The binder covers a surface of the archaeal RelE/StbE replicon stabilization toxin where strands bearing acidic and aliphatic side chains adjoin a helical region. It is a nanobody, numbered sequentially along its chain, as is the target. All structures and binding effects below come from computation rather than measurement and may be mistaken.

Target sequence: MSYEIIVHSRAAKSIKELPKSHRAKLSEFLDTLKNNPVPFRKFDIKKLKGYQDRYRARFGDFRLTYQIDKKEKVILVLKLERRGRAYK

Starting nanobody: QVQLVESGGGLVQPGGSLRLSCAASRSTFRYYDMGWYRQAPGKERESVASHLFDETPTYADSVKGRFTISRDNAKNTVYLQMNSLKPEDTAVYYCTTWIGLRGTSSWGQGTQVTVSS

Backbone model:
Amino acid sequence: MSYEIIVHSRAAKSIKELPKSHRAKLSEFLDTLKNNPVPFRKFDIKKLKGYQDRYRARFGDFRLTYQIDKKEKVILVLKLERRGRAYK
Amino acid sequence: QVQLVESGGGLVQPGGSLRLSCAASRSTFRYYDMGWYRQAPGKERESVASHLFDETPTYADSVKGRFTISRDNAKNTVYLQMNSLKPEDTAVYYCTTWIGLRGTSSWGQGTQVTVSS
Repeated sequence: MSYEIIVHSRAAKSIKELPKSHRAKLSEFLDTLKNNPVPFRKFDIKKLKGYQDRYRARFGDFRLTYQIDKKEKVILVLKLERRGRAYK
Repeated sequence: QVQLVESGGGLVQPGGSLRLSCAASRSTFRYYDMGWYRQAPGKERESVASHLFDETPTYADSVKGRFTISRDNAKNTVYLQMNSLKPEDTAVYYCTTWIGLRGTSSWGQGTQVTVSS
């Protein structure tokens, strides 16, 4: 019983631009999500209001927005942002 | 792993229309980034249309205004409506998706479109 991780193309592009150490941390997080989609004990995660099952995880100077579809057993990675950087 | 099957290609006269279909094997298809590519003989594969999850479609300049990508999530199918076809649209058309961190993509077998009098 595990979730399929689907990475949105824009998030994938942002992830590829991360330093190697940041990418390793993210990979560990995504592996965790496969069996524990909201691992509050190990990670700094907030549920986003106005959405069903959308969450934001923080990792130092970057954060990852993802969404859970419990019926299809899917975690959709929507975007990755650097803290304190503006995106239009 | 998603499997993609293209259909709807054929021979058509200039100015004609075709609708290509791409059926996906998984219901999670609705969350995928989808695209249509084409490859003419002796040329490199080029992007034709893209429909990223939760975004508006984008098109190559050469097909803008003539081609429309759309989805039917109930049928796990993406379409390419091709109007006002020209001889230069002759190519094998491929449906594709992008998933995963490594940029893993799935490709169909392709469907031939030939525009000739």

The starting design is the first lead, and each mutant is built on the current lead and compared with it. Changes always refer to the nanobody.

## Mutant 1: Y31N+G100Q

In CDR1, Tyr31 hydrogen-bonds to target Asp69 and rests against Leu76, while Gly100 in CDR3 grazes target Val7 and Ala12. Predicted affinity declines, and the pair is dropped. The mutant cannot be placed reliably, so loss of the aromatic ring and crowding at the glycine both remain possible causes.

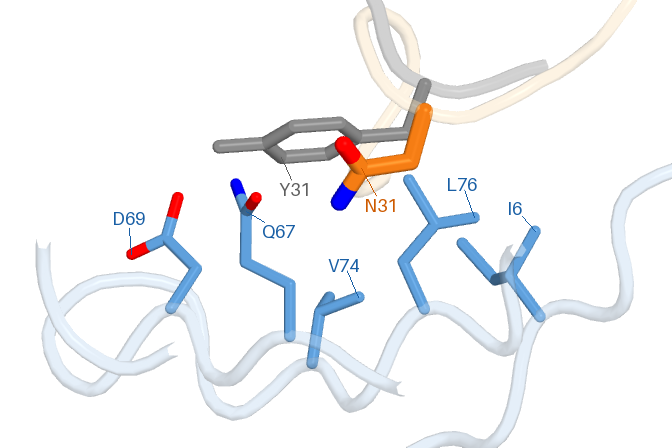
Y31N is overlaid on the earlier pose near target Asp69 and Leu76, with the old side chain gray, the new one orange and target residues blue. In every panel, a dashed line is a polar contact in that particular model; the text goes by what most predictions agree on, which may be fewer bonds.

## Mutant 2: Y31F+T104R

This mutant removes the Tyr31 hydroxyl, the likely partner of target Asp69, and replaces CDR3 Thr104, which has no persistent contact. It is predicted to perform on par with the current lead and is not kept. Its pose is uncertain, but the tie hints that the hydroxyl is dispensable.

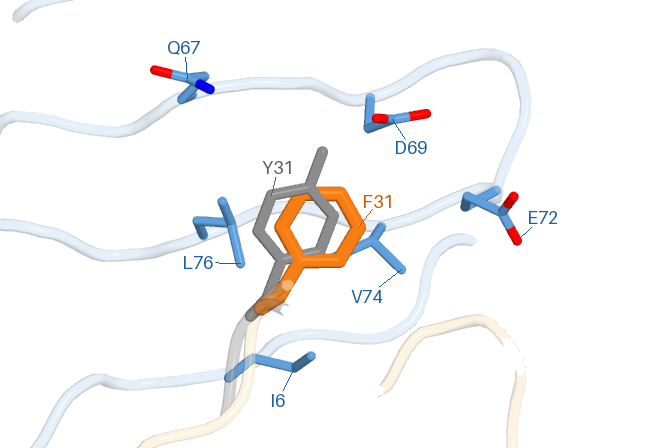
Y31F is shown near target Ile6, Asp69 and Leu76.

## Mutant 3: R30K+D33L

Within CDR1, Arg30 only brushes target Asp69, whereas Asp33 hydrogen-bonds to both the side chain and backbone of target Ser9. The computed result is a loss of binding, and the lead stands. No dependable pose emerges. Leucine cannot reproduce the aspartate's hydrogen bonds, making it the likelier, though unisolated, cause.

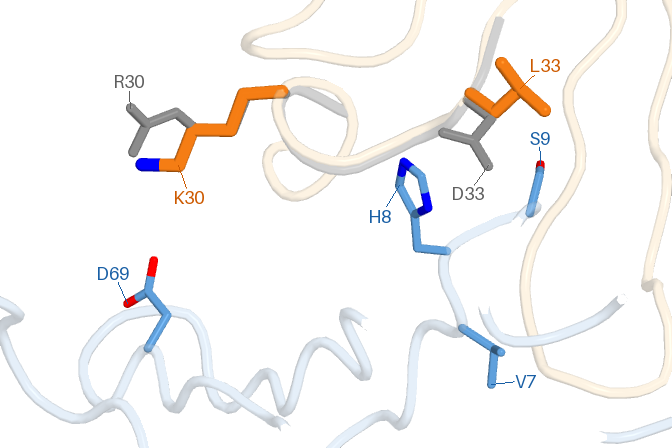
R30K+D33L is overlaid on the earlier pose near target His8, Ser9 and Asp69.

## Mutant 4: Y32R+W98N

Tyr32 in CDR1 lies against target Ile6, and Trp98 in CDR3 against target Ser9 and Ala12. Incorporating both changes is expected to boost affinity, and this mutant becomes the lead. Arg32 keeps the Ile6 contact and adds a salt bridge to target Glu4, while Asn98 hydrogen-bonds to the backbone of target Val7. Binder Leu101 also reaches target Ser27. Either new polar pairing could explain the gain.

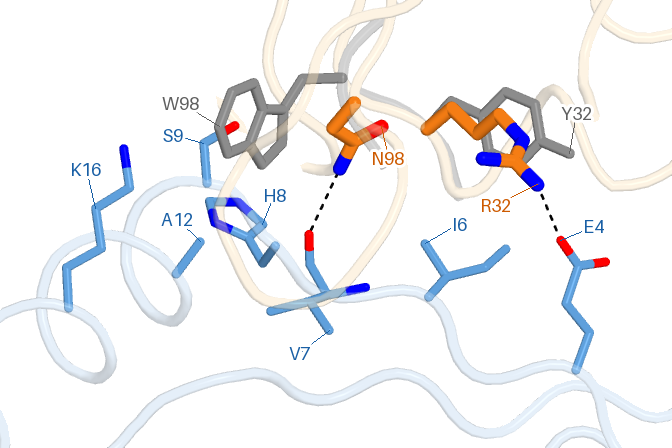
Y32R+W98N is shown with target Glu4, Ile6, Val7 and Ser9.

## Mutant 5: Y31F+E55R

Tyr31 now touches target Asp69, Val74 and Leu76. Glu55 in CDR2 forms a salt bridge with target Arg10 and a hydrogen bond with His8. Predicted affinity falls, so neither change is retained. The pose is unresolved, but because Y31F was tolerated earlier, suspicion falls on placing a positive charge opposite Arg10.

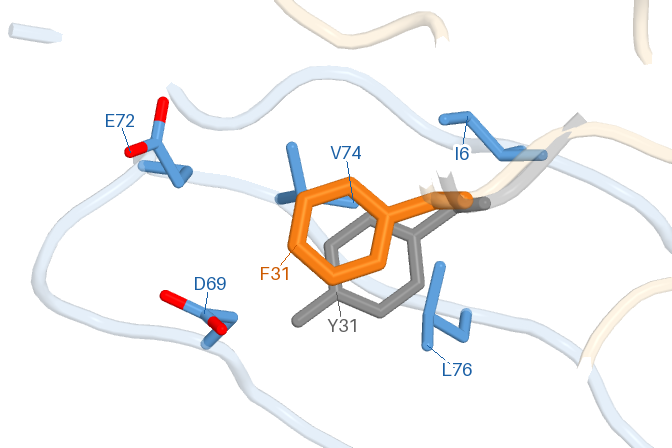
Y31F is shown near target Asp69, Val74 and Leu76.

## Mutant 6: T28R+Y31F

Thr28 in CDR1 contacts target Val74, next to the patch that Tyr31 covers. The mutant is predicted to match the current lead, which stays. Arg28 forms a salt bridge with target Glu4 and bonds to the Glu72 backbone. Phe31 remains on the patch without the Asp69 hydrogen bond, and binder Leu101 leaves target Ser27. These gains and losses may cancel.

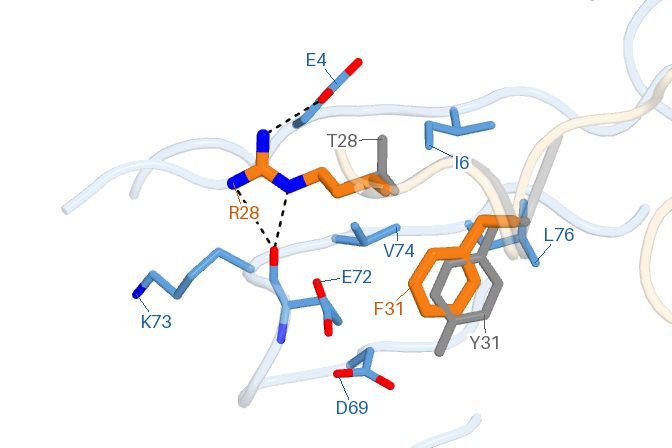
T28R+Y31F is shown with target Glu4, Asp69, Glu72 and Val74.

## Mutant 7: Y31W

Tyr31, bonded to target Asp69 and lying over Val74 and Leu76, is changed alone. The computed result is parity, and tyrosine stays. Tryptophan reproduces both the hydrogen bond and the packing, suggesting that this patch accepts a larger ring without rewarding it.

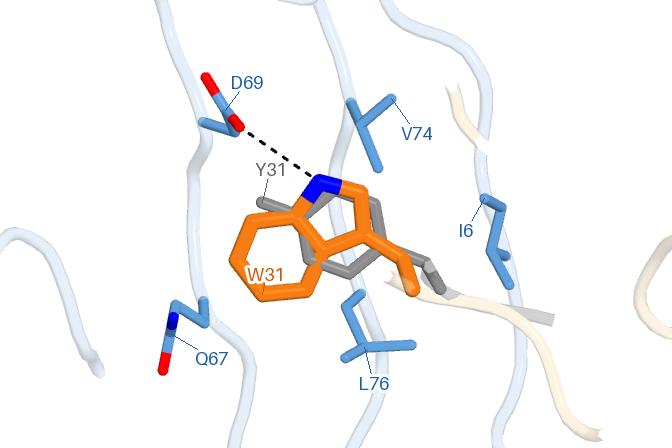
Y31W is shown against target Asp69, Val74 and Leu76.

## Mutant 8: T28S

Thr28, which leans on target Val74, loses its methyl group. This is expected to raise affinity, and the change is carried forward. Ser28 hydrogen-bonds to target Glu4, and binder Arg30 switches its salt bridge from target Asp69 to Glu72. The smaller side chain may let the hydroxyl turn toward the acid.

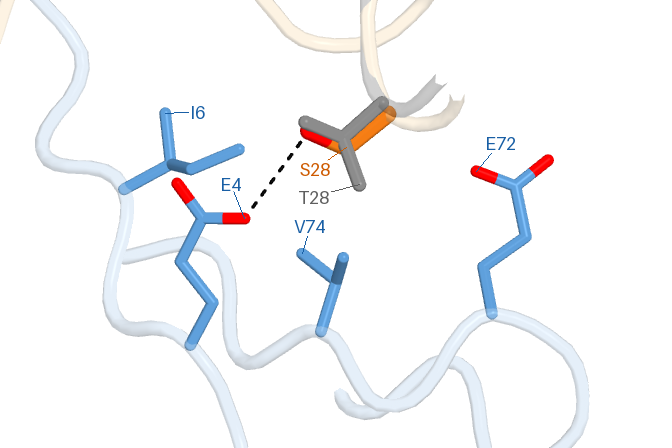
T28S is shown near target Glu4, Glu72 and Val74.

## Mutant 9: R30F+L52Y

Arg30 pairs with target Glu72, and Leu52 in CDR2 sits against target His8. Predicted affinity drops steeply, and the mutant is discarded. Phe30 finds no lasting partner. Tyr52 spreads across target His8, Ser9 and Arg10, while binder Phe53 and Glu55 lose their hydrogen bonds to His8. The ring probably displaces its neighbors, though the lost salt bridge may also contribute.

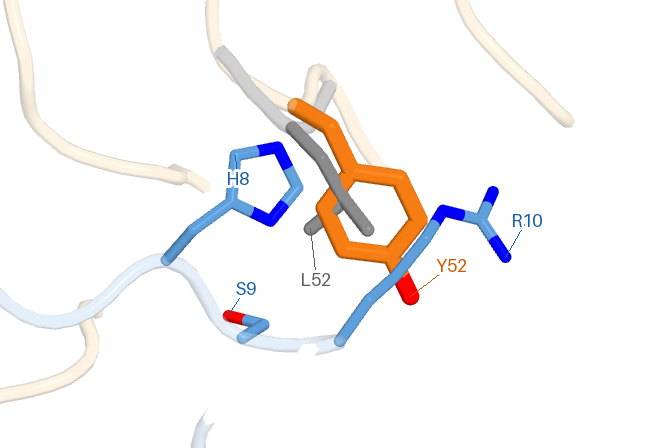
L52Y is shown against target His8, Ser9 and Arg10.

## Mutant 10: S27A+N98S

The binder's Ser27 in CDR1 has no stable contact, and Asn98 bonds to the backbone of target Val7. The mutant is predicted to perform worse than the current lead and is set aside. Neither new residue engages the target, and binder Ser28 loses its bond to target Glu4. Serine may be too short to reach Val7, although S27A could also unsettle CDR1.

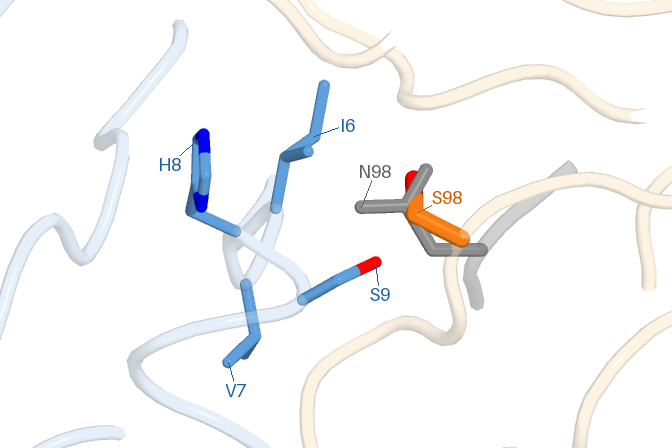
N98S is shown near target Val7, His8 and Ser9.

## Mutant 11: R26K

Arg26 in CDR1 forms a salt bridge with target Glu4. Computed binding is essentially unchanged, and arginine is retained. Lysine makes the same bridge, so either positive side chain appears to serve.

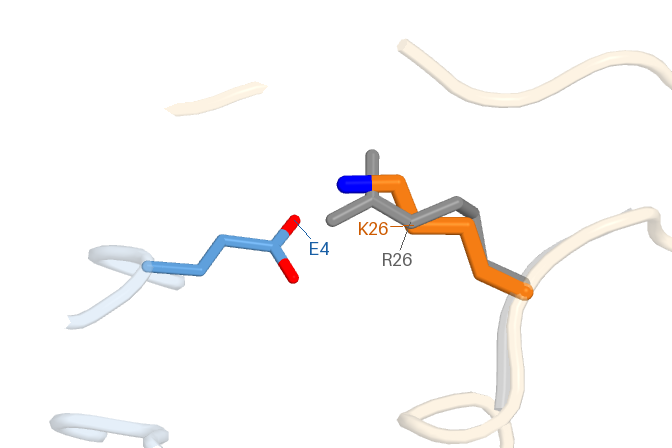
R26K is shown with target Glu4.

## Mutant 12: R32D+G103Q

Arg32 bridges to target Glu4 and covers Ile6, while Gly103 in CDR3 lightly touches target Lys16. Incorporating these changes is expected to reduce affinity sharply, and both are rejected. No reliable pose is obtained. Repulsion between Asp32 and Glu4 is a plausible cause, but replacing the glycine could also strain CDR3.

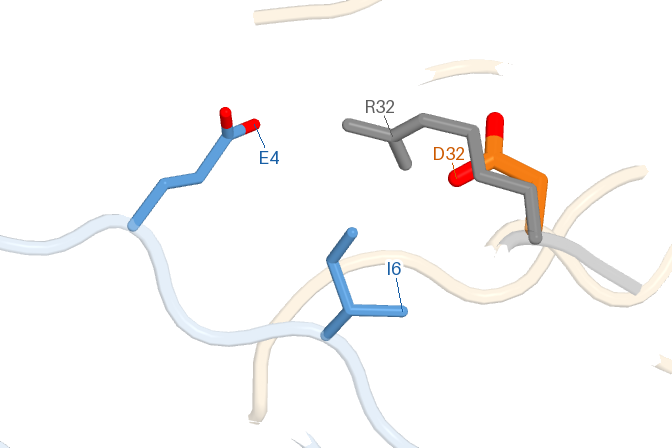
R32D is shown near target Glu4 and Ile6.

## Mutant 13: D33L+R102K

Asp33 contacts target His8 and hydrogen-bonds to Ser9, whereas Arg102 in CDR3 has no regular partner. Predicted affinity declines severely, leaving the lead in place. The binding geometry is uncertain. Both D33L mutants lose ground despite conservative companion changes, which points to the Ser9 hydrogen bonds as important.

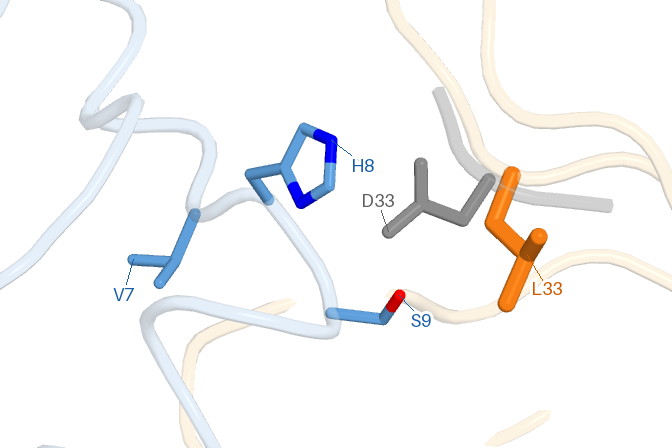
D33L is shown near target Val7, His8 and Ser9.

## Mutant 14: S27T+R102I

Neither Ser27 nor Arg102 of the binder holds a sustained contact. The mutant is predicted to outperform the current lead and replaces it. Thr27 hydrogen-bonds to target Glu4, and Ile102 packs against target Ile15 and Lys16, a helical surface that seems better suited to a nonpolar side chain than to another positive charge. Binder Ser28 now bonds to Glu4 through its backbone and also to target Glu72, while Arg30 loses its salt bridge. The credit cannot be divided between the changes.

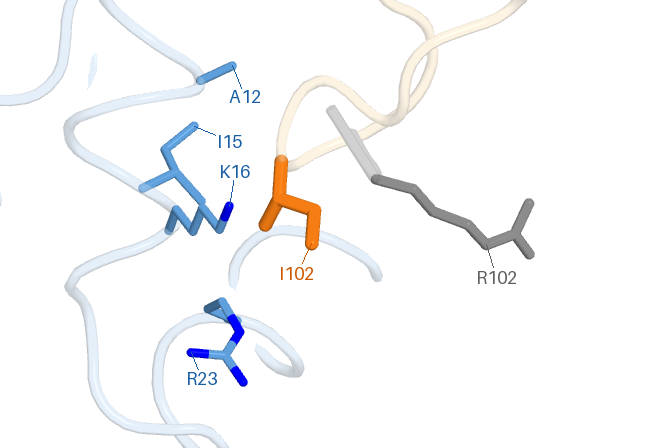
R102I is shown with target Ala12, Ile15 and Lys16.

## Mutant 15: S28R+G100R

Ser28 bonds to target Glu4 and Glu72, and Gly100 just reaches target Val7. The computed result is a large loss of binding, and the pair is dropped. Arg28 forms a salt bridge with Glu72. Arg100 pairs with target Asp31 but approaches the like-charged Lys34, and binder Leu101 and Ile102 lose contact with target Arg23 and Lys16, respectively. Since mutant 6 tolerated Arg28, disruption of CDR3 by Arg100 is the likelier explanation.

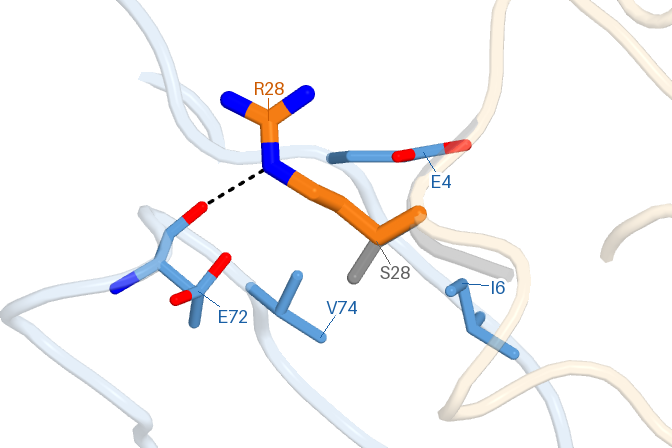
S28R is shown near target Glu4, Glu72 and Val74.

## Mutant 16: L52D+L101M

Leu52 rests on target His8, and Leu101 in CDR3 on target Ile15, Arg23 and Ser27. Incorporating both changes is expected to increase affinity, and they are kept. Flexible Met101 holds those contacts and extends to target Leu26 and Leu30. Asp52 makes little contact, but binder Phe53 and Glu55 regain hydrogen bonds to His8 as Asp54 loses one. Fuller hydrophobic packing and a less crowded CDR2 may both help.

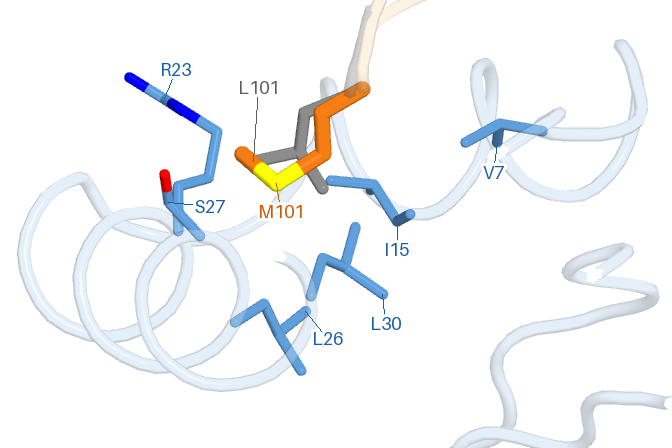
L101M is shown among target Ile15, Arg23, Leu26, Ser27 and Leu30.

## Overall outcome

Mutant 16 is the best design, carrying S27T+T28S+Y32R+L52D+W98N+L101M+R102I. It is predicted to bind far better than the start, with moderate confidence in the modelled interface.

Final nanobody: QVQLVESGGGLVQPGGSLRLSCAASRTSFRYRDMGWYRQAPGKERESVASHDFDETPTYADSVKGRFTISRDNAKNTVYLQMNSLKPEDTAVYYCTTNIGMIGTSSWGQGTQVTVSS

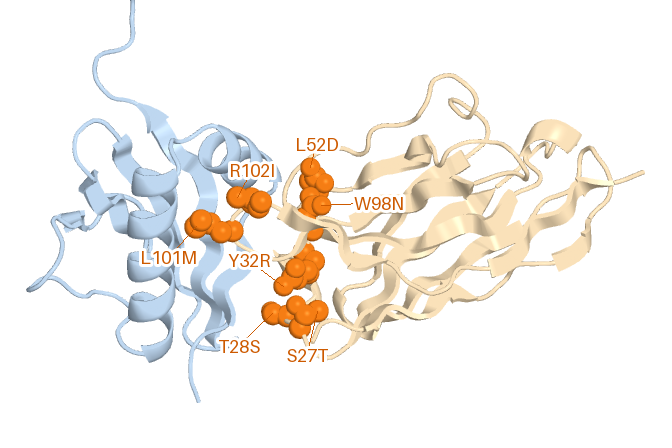
The final complex is shown with the target pale blue, the binder pale orange and side chains that differ from the start as orange spheres.

Along the target's strands, the predictions favor small hydroxyl residues at binder positions 27 and 28 near Glu4 and Glu72, arginine at 32 spanning Glu4 and Ile6, and an aromatic ring at 31 over Val74 and Leu76. Around target His8, Ser9 and Arg10, they favor keeping binder Asp33, Phe53 and Glu55. In CDR3, they favor asparagine at 98 and nonpolar residues at 101 and 102 against the helices.

They disfavor reversing the charge at 32 or 55, leucine at 33, a bulky ring at 52, and large replacements for Gly100. Most of these preferences rest on paired changes and remain inferences.